User: The target is a P-II family nitrogen regulator from a Gammaproteobacteria bacterium: MADKENIMVFCKITAIIRPEKLEAVEDVLKQKKVRGMTVSKVKGFGEYANFYTSDWLCTHVRVEVFAEAERGEEYAAAIMQAAYTGVEGDGIVAVSPVQSVYHVRLQKKCDRQPC

The starting design is a 71-residue minibinder: GVRVEAELRGNVAELIIDRPDEDGRIRRYKVTVKFRKLDGEWISSSMTNASPENYPVILAAVNRFVEELNQ

Here is the predicted structure of the unmutated complex.
């Protein structure tokens, strides 16, 4: 009945995925009109380890998206589906709450959508 | 079994995969993998026409090509 008045407005979606699925993930996120994403190379082991290489330099990519909290599950599902191969090492997608987002150029706190 | 021929030309690899089905007939798959640079290193950035049964052999070839491109 009594709703919280200071609920999280934003989330961050973090995906560790195979590089071969990066363009598929980019395409689905563009189709959903996300406002931005960042991509970096990562090394690791576990579900996102690449068992077909002896080099630990870079086996996966990390994609990060800031979004409205209510869109987090939708974006995570889209990324998960776009990045799927079924082979061990496909990676993970996580949704994290984000307390605040600030727009550097405009020097203000974002209030509806992450900038 | 499964036969794989893979060739890298520039930043695109073409894979031909011949896989026998349950009846022993050979099904041929043609897979295209593109590569691009991220932070100064080549990565495999897409694969097209990839069927799930072929992902292990595709990913093995891709890893080899990534090493070649970054030499």
């Amino acid at each position: 009945m009594a709703d919280k008045e200071n609920i999280m407005v934003f989330c961050k979606i973090t995906a560790i995925i195979r590089p071969e699925k990066l363009e598929a993930v980019e395409d689905v996120l563009k189709q959903k009109k996300v406002r931005g994403m960042t991509v970096s190379k990562v090394k690791g082991f576990g579900e996102y380890a690449n068992f077909y290489t002896s080099d630990w330099l870079c086996t996966h990519v990390r994609v990060e998206v800031f979004a409205e909290a209510e869109r987090g599950e939708e974006y995570a599902a889209a990324i998960m589906q776009a990045a799927y191969t079924g082979v061990e090492g496909d990676g993970i997608v996580a949704v994290s709450p984000v307390q605040s987002v600030y727009h550097v150029r405009l020097q203000k706190k974002c209030d509806r959508q992450p900038c | 079994g499964v036969r794989v021929e893979a060739e890298l030309r520039g930043n695109v690899a073409e894979l031909i995969i011949d896989r026998p089905d349950e009846d022993g007939r050979i099904r041929r798959y043609k897979v295209t993998v593109k590569f691009r640079k991220l932070d100064g290193e080549w990565i495999s950035s897409s694969m097209t026409n990839a069927s799930p049964e072929n992902y292990p052999v595709i990913l093995a070839a891709v890893n080899r090509f990534v090493e070649e491109l970054n030499q």

Where do they meet?

Expert: The binder's fourth strand forms backbone hydrogen bonds with target Glu20 and Glu23, at the start of a helix. Its third strand reaches target Leu22, Glu26 and the strand from Val39 to Lys41, while its helix meets a target loop at Thr85 and Val87. All structures and binding outcomes here are computed, not measured.

User: Taking the best design so far as the parent sequence each time, evaluate binder Asp39 to Ser.

Expert: Predicted affinity increases, and the replacement is kept. Asp39, in a loop, only grazes target Lys41, and serine makes no lasting contact. Binder Pro56 newly meets target Tyr52, so the benefit may be indirect.

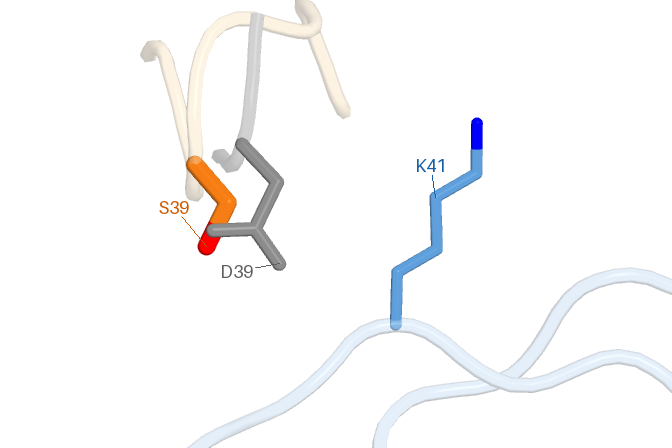
Asp39 to Ser near target Lys41, with the old side chain gray, the new one orange and target residues blue. Throughout, dashed lines are the polar contacts of just the one model drawn; the text goes by what most predictions agree on, which may be fewer bonds.

User: Is complex formation favoured or disfavoured by Ser44 to Thr, Tyr55 to Val and Leu59 to Met?

Expert: Strongly disfavoured in the prediction. In the parent sequence, Ser44 hydrogen-bonds to target Glu20. On the binder's helix, Tyr55 lies against target Arg18, Thr85 and Val87, and Leu59 against target Tyr52. Valine may be too short to replace the ring, but the mutant cannot be placed reliably, so the cause is uncertain.

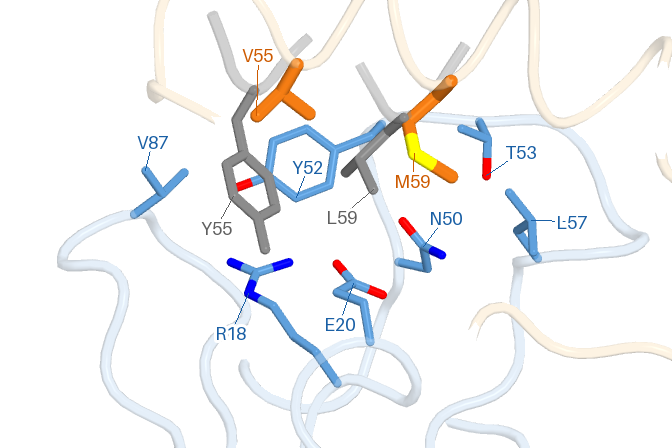
Tyr55 to Val and Leu59 to Met, with target Arg18, Tyr52 and Val87.

User: Does binding get worse or better with Glu41 to Pro, Tyr55 to Phe and Pro56 to Leu?

Expert: Much worse, most likely, with no dependable model of the complex. Proline removes binder Glu41's salt bridge to target Lys41 and may distort the fourth strand. Tyr55 also loses its hydroxyl, and the residue facing target Tyr52 grows. Any of these could contribute.

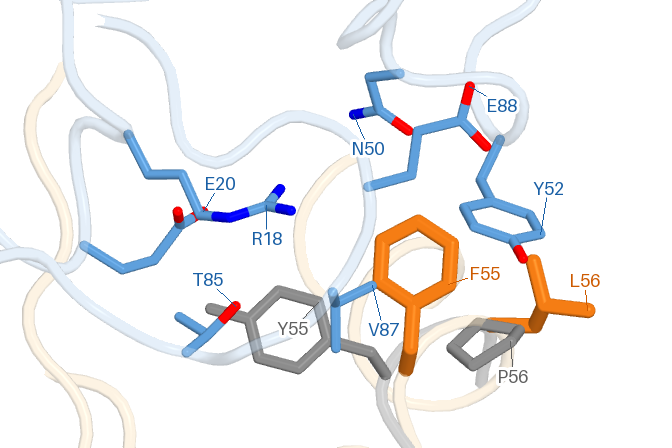
Tyr55 to Phe and Pro56 to Leu, laid onto the parent's pose, with target Arg18, Tyr52 and Val87.

User: Is binding better after Leu38 to Phe, Ser44 to Ala and Ser45 to Thr, or not?

Expert: Not better; it is predicted to be far worse. Phe38, on the third strand, covers target Val39 to Lys41 as leucine does. Positions 44 and 45 keep their backbone hydrogen bonds but lose the side-chain ones to target Glu20 and Glu23. Thr45 meets target Leu22, while binder Arg36 leaves it. The effects cannot be separated here.

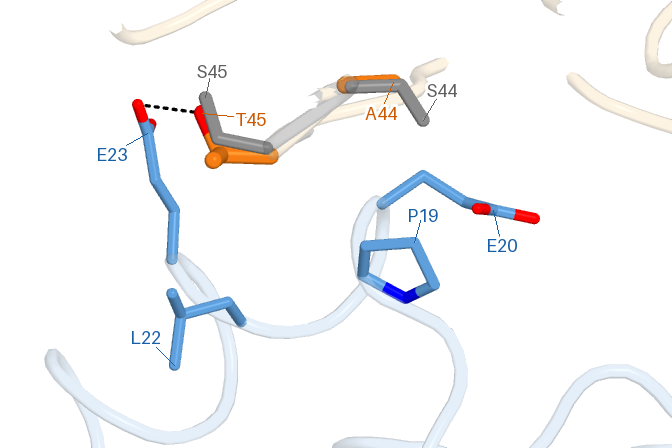
Ser45 to Thr and Ser44 to Ala, with target Glu20, Leu22 and Glu23.

User: Would I regret ordering Arg36 to Glu, Tyr55 to Phe and Pro56 to Val?

Expert: Probably; predicted binding falls sharply, and the binding position becomes uncertain. Arg36, on the third strand, rests against target Leu22 and forms a salt bridge with Glu26, which glutamate would be expected to repel. The helix replacements, facing target Val87 and Tyr52, may also matter.

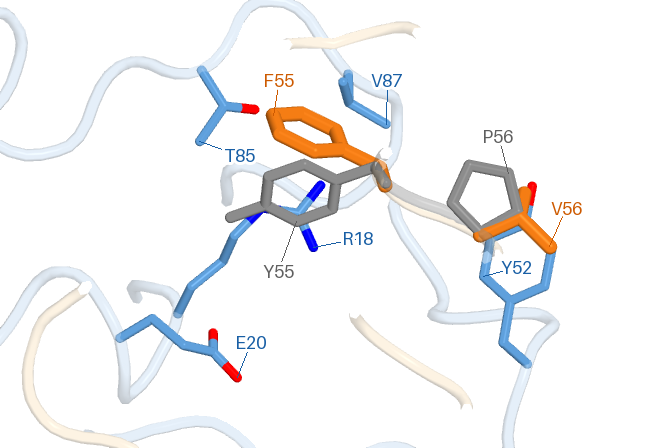
Tyr55 to Phe and Pro56 to Val, laid onto the parent's pose, with target Arg18, Tyr52 and Val87.

User: Gain, loss or no change from Ser44 to Ile, Ser45 to Lys and Pro56 to Val?

Expert: A large predicted loss, without a trustworthy arrangement of the chains. Both serines hydrogen-bond to the target, at Glu20 and Glu23, and bulkier residues might obstruct that close approach. Pro56's contact with target Tyr52 is at stake too.

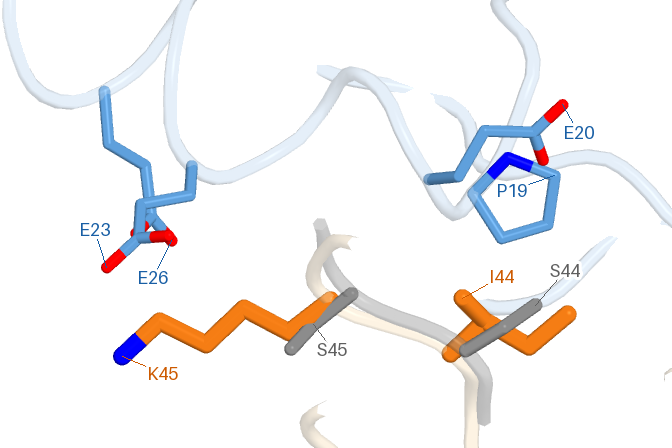
Ser45 to Lys and Ser44 to Ile, with target Glu20 and Glu23.

User: Evaluate the effect of Arg36 to Asp on affinity.

Expert: Predicted affinity decreases greatly, and this replacement alone leaves the binder without a reliable placement. Aspartate is short and negative, so it probably loses the reach to target Leu22 and turns attraction to Glu26 into repulsion.

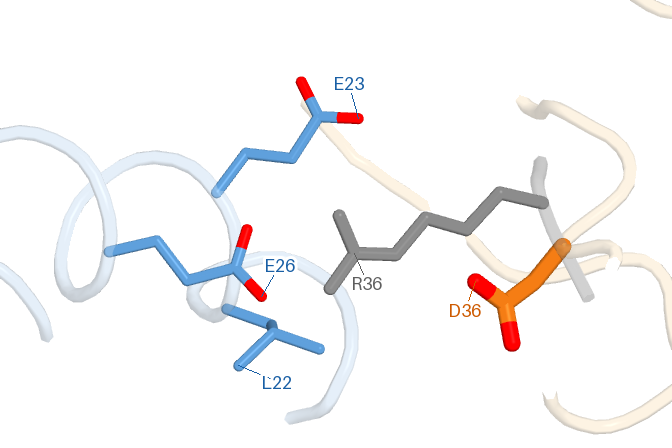
Arg36 to Asp, laid onto the parent's pose, with target Leu22, Glu23 and Glu26.

User: Is the complex favoured or disfavoured by Leu38 to Met?

Expert: Disfavoured, as modelled. Methionine touches the same stretch, target Val39 to Lys41, but binder Arg36 loses contact with target Leu22. Leucine's compact, branched shape may fit better than a flexible chain.

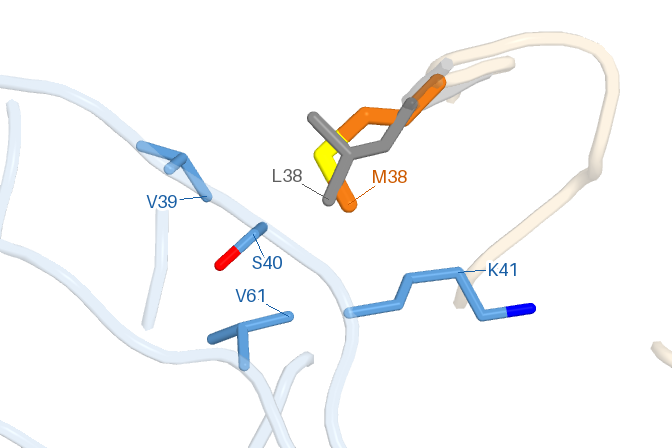
Leu38 to Met, with target Val39, Ser40, Lys41 and Val61.

User: Worse or better binding with Ser45 to Ile, Tyr55 to Gln and Asn63 to His?

Expert: Most likely neither, so the parent sequence stays. Ile45 gives up the side-chain bond to target Glu23 but keeps the backbone one, and both nestles against and backbone-bonds to Leu22. Gln55 retains only target Val87, and His63 drops a hydrogen bond to target Tyr52's backbone. Binder Lys34 and Ser46 gain polar bonds to Glu23, perhaps offsetting the losses.

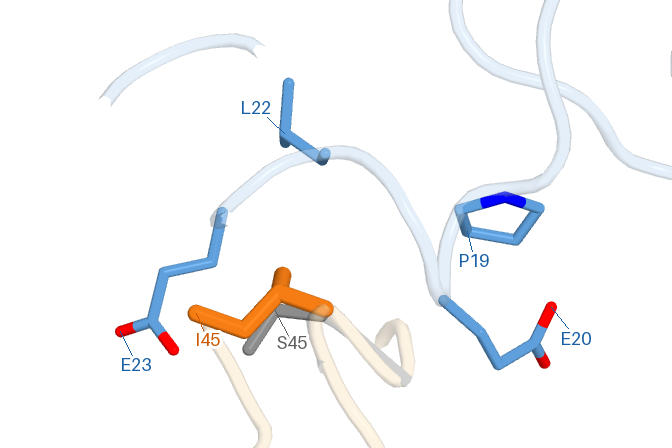
Ser45 to Ile, with target Leu22 and Glu23.

User: Is binding better after Leu38 to Tyr, Ser46 to Asn and Pro52 to Ser?

Expert: No, it is computed to be far worse, with no settled binding position. Tyrosine may crowd the target strand that Leu38 covers. Ser46's contact with target Glu23 and Pro52's with target Val87 are altered too, so the blame is unclear.

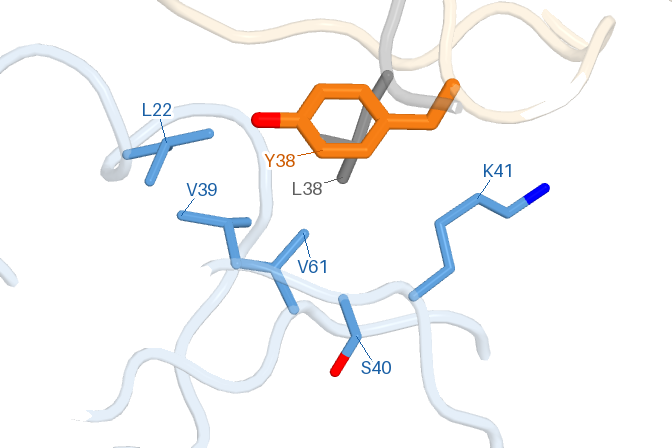
Leu38 to Tyr, with target Val39, Ser40 and Lys41.

User: Is Arg36 to Leu with Tyr55 to Arg and Leu59 to Asp an order I'd regret?

Expert: Probably; expected binding is much poorer, and the modelled complex is unreliable. Leucine cannot form the salt bridge to target Glu26. Arg55 could bring like charge near target Arg18, and Asp59 replaces a hydrophobic partner for target Tyr52. Each is a plausible cost.

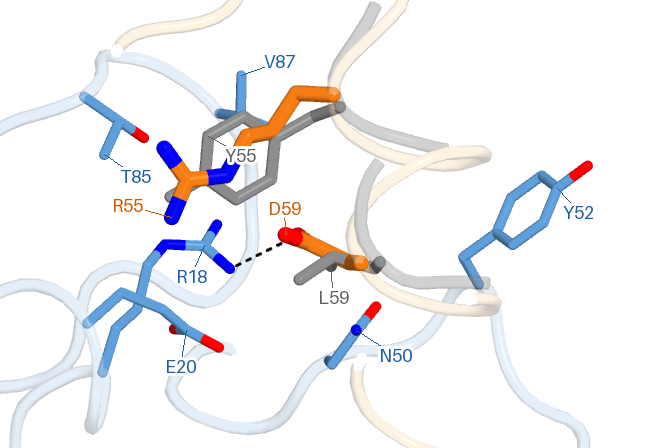
Tyr55 to Arg and Leu59 to Asp, with target Arg18, Tyr52 and Val87.

User: Gain, loss or no change from Leu38 to Phe alone?

Expert: A large predicted loss. The ring still touches target Val39 to Lys41, so the contacts don't explain it, though a poorer fit in shape might. This replacement could suffice to explain the earlier loss with Ala44 and Thr45.

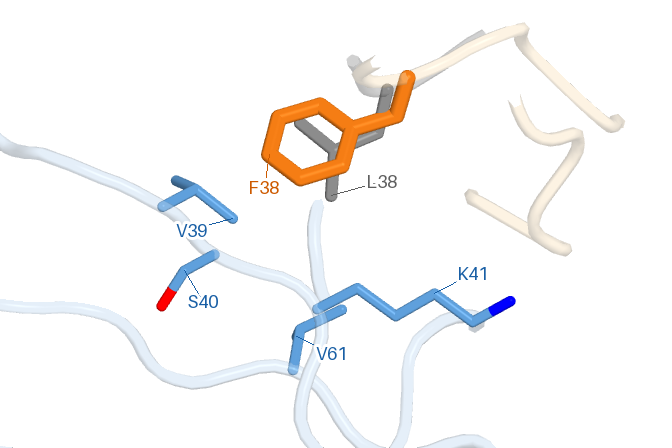
Leu38 to Phe, with target Val39, Ser40, Lys41 and Val61.

User: Evaluate Lys37 to Arg, Leu38 to Phe and Ser44 to Ala together.

Expert: Predicted affinity decreases, though less than with Phe38 alone. Neither residue at 37 engages the target steadily, Phe38 keeps leucine's partners, and Ala44 retains the backbone bond to target Glu20. Binder Tyr55 gains a hydrogen bond to Glu20, possibly softening the loss, while Pro52 leaves target Val87.

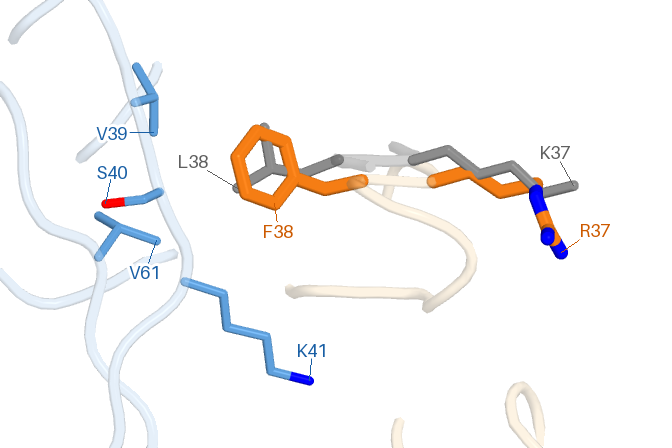
Leu38 to Phe and Lys37 to Arg, with target Val39, Ser40 and Lys41.

User: Is complex formation favoured or disfavoured by Lys30 to Glu, Pro52 to Arg and Pro56 to Arg?

Expert: Favoured in the prediction, and this mutant becomes the parent sequence. On the helix, the prolines touch target Val87 and Tyr52 respectively. In their place, Arg52 hydrogen-bonds to target Tyr84 and lies against Gly86, while Arg56 covers Val87 and forms a salt bridge with Glu88. Long, positive side chains appear to suit this acidic loop, though no replacement is isolated, including Glu30, which makes no steady contact. Binder Lys34 also pairs with target Glu23, and Tyr55 bonds to target Glu20 as Ser44's side chain lets go.

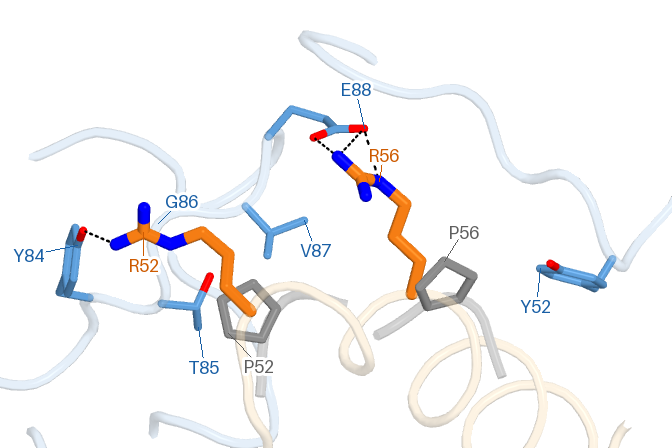
Pro52 to Arg and Pro56 to Arg, with target Tyr84, Gly86, Val87 and Glu88.

User: Does binding get worse or better with Leu15 to Phe, Ser39 to Glu and Glu67 to Ala?

Expert: Better, most likely, and all three carry forward. Unlike serine, Glu39 reaches target Ser40 and Lys41, where its length and charge may help. Position 15, on the second strand, stays off the interface, and Ala67, on the helix, just brushes target Leu57. Binder Ile43 regains target Pro19 and Ser46 bonds to target Glu23, while Arg36 leaves Leu22. The credit cannot be divided.

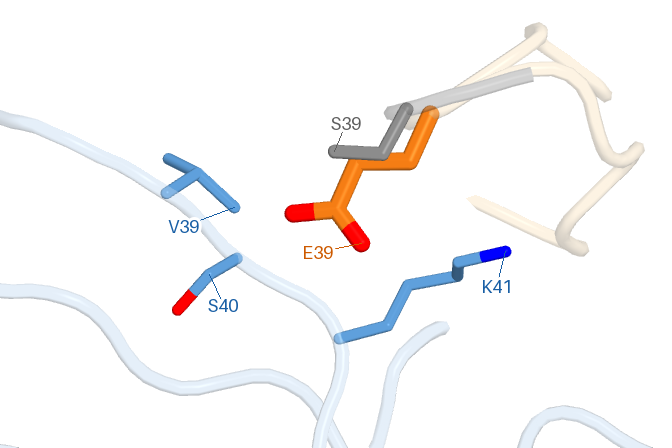
Ser39 to Glu, with target Val39, Ser40 and Lys41.

User: Is binding better after Leu38 to Glu, Arg52 to Met and Arg56 to Ser, or not?

Expert: It is predicted to be far worse, with no credible placement. The mutant puts charge where leucine meets the target strand and removes the arginines that bond to target Tyr84 and Glu88, probably undermining both patches.

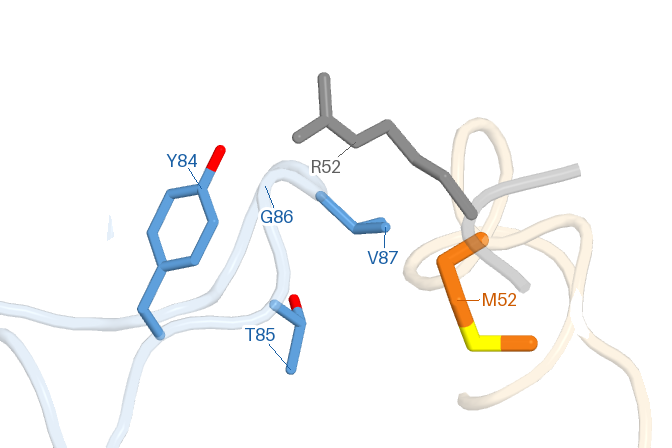
Arg52 to Met, with target Tyr84, Gly86 and Val87.

User: Would I regret Asn11 to Leu, Ile43 to Val and Asn63 to Asp?

Expert: Probably; predicted binding drops steeply. The shorter Val43, on the fourth strand, only skims target Pro19, and binder Glu39 loses target Lys41. Position 63 goes from grazing target Leu57 to touching Tyr52, while loop position 11 stays clear of the target. Looser packing at Pro19 is one possible cause.

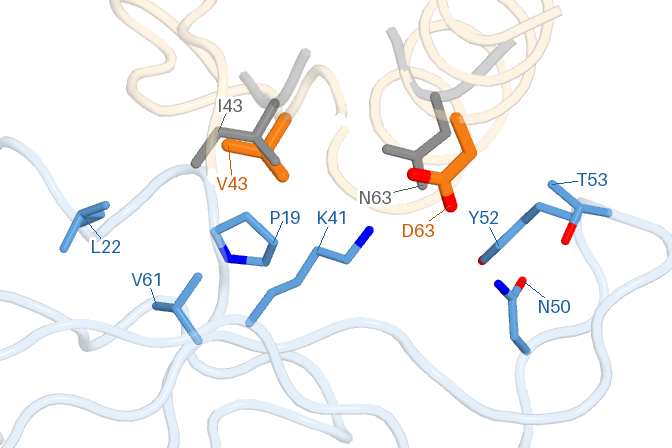
Ile43 to Val and Asn63 to Asp, with target Pro19, Lys41 and Tyr52.

User: Which design is best overall?

Expert: The one carrying Phe15, Glu30, Glu39, Arg52, Arg56 and Ala67: GVRVEAELRGNVAEFIIDRPDEDGRIRRYEVTVKFRKLEGEWISSSMTNASRENYRVILAAVNRFVAELNQ

Its interface is confidently modelled, and its predicted binding is far better than the starting design's.

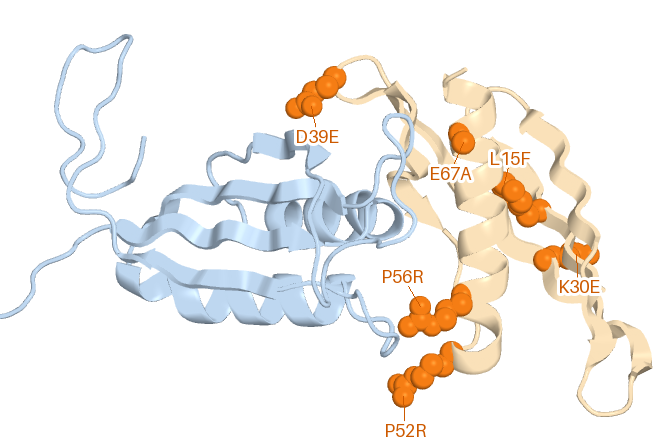
The final complex, target pale blue and binder pale orange, with side chains that differ from the start as orange spheres.

User: What does this target want from a binder?

Expert: The predictions favour a strand whose backbone at 44 and 45 bonds to target Glu20 and Glu23; the serine hydroxyls seem less important. They favour positive residues facing the target's glutamates: Lys34 for Glu23, Arg36 for Glu26 and Arg56 for Glu88, with Arg52 reaching Tyr84. Binder Glu39 and Glu41 complement target Lys41. Leu38 suits the target strand, Ile43 covers target Pro19, and Tyr55 spans target Arg18, Thr85 and Val87, although glutamine is tolerated there in one combination.

The clearest things to avoid are an acid at 36 and phenylalanine or methionine at 38. Shortening Ile43 or removing the helix arginines also looks risky, but that evidence comes only from combined replacements.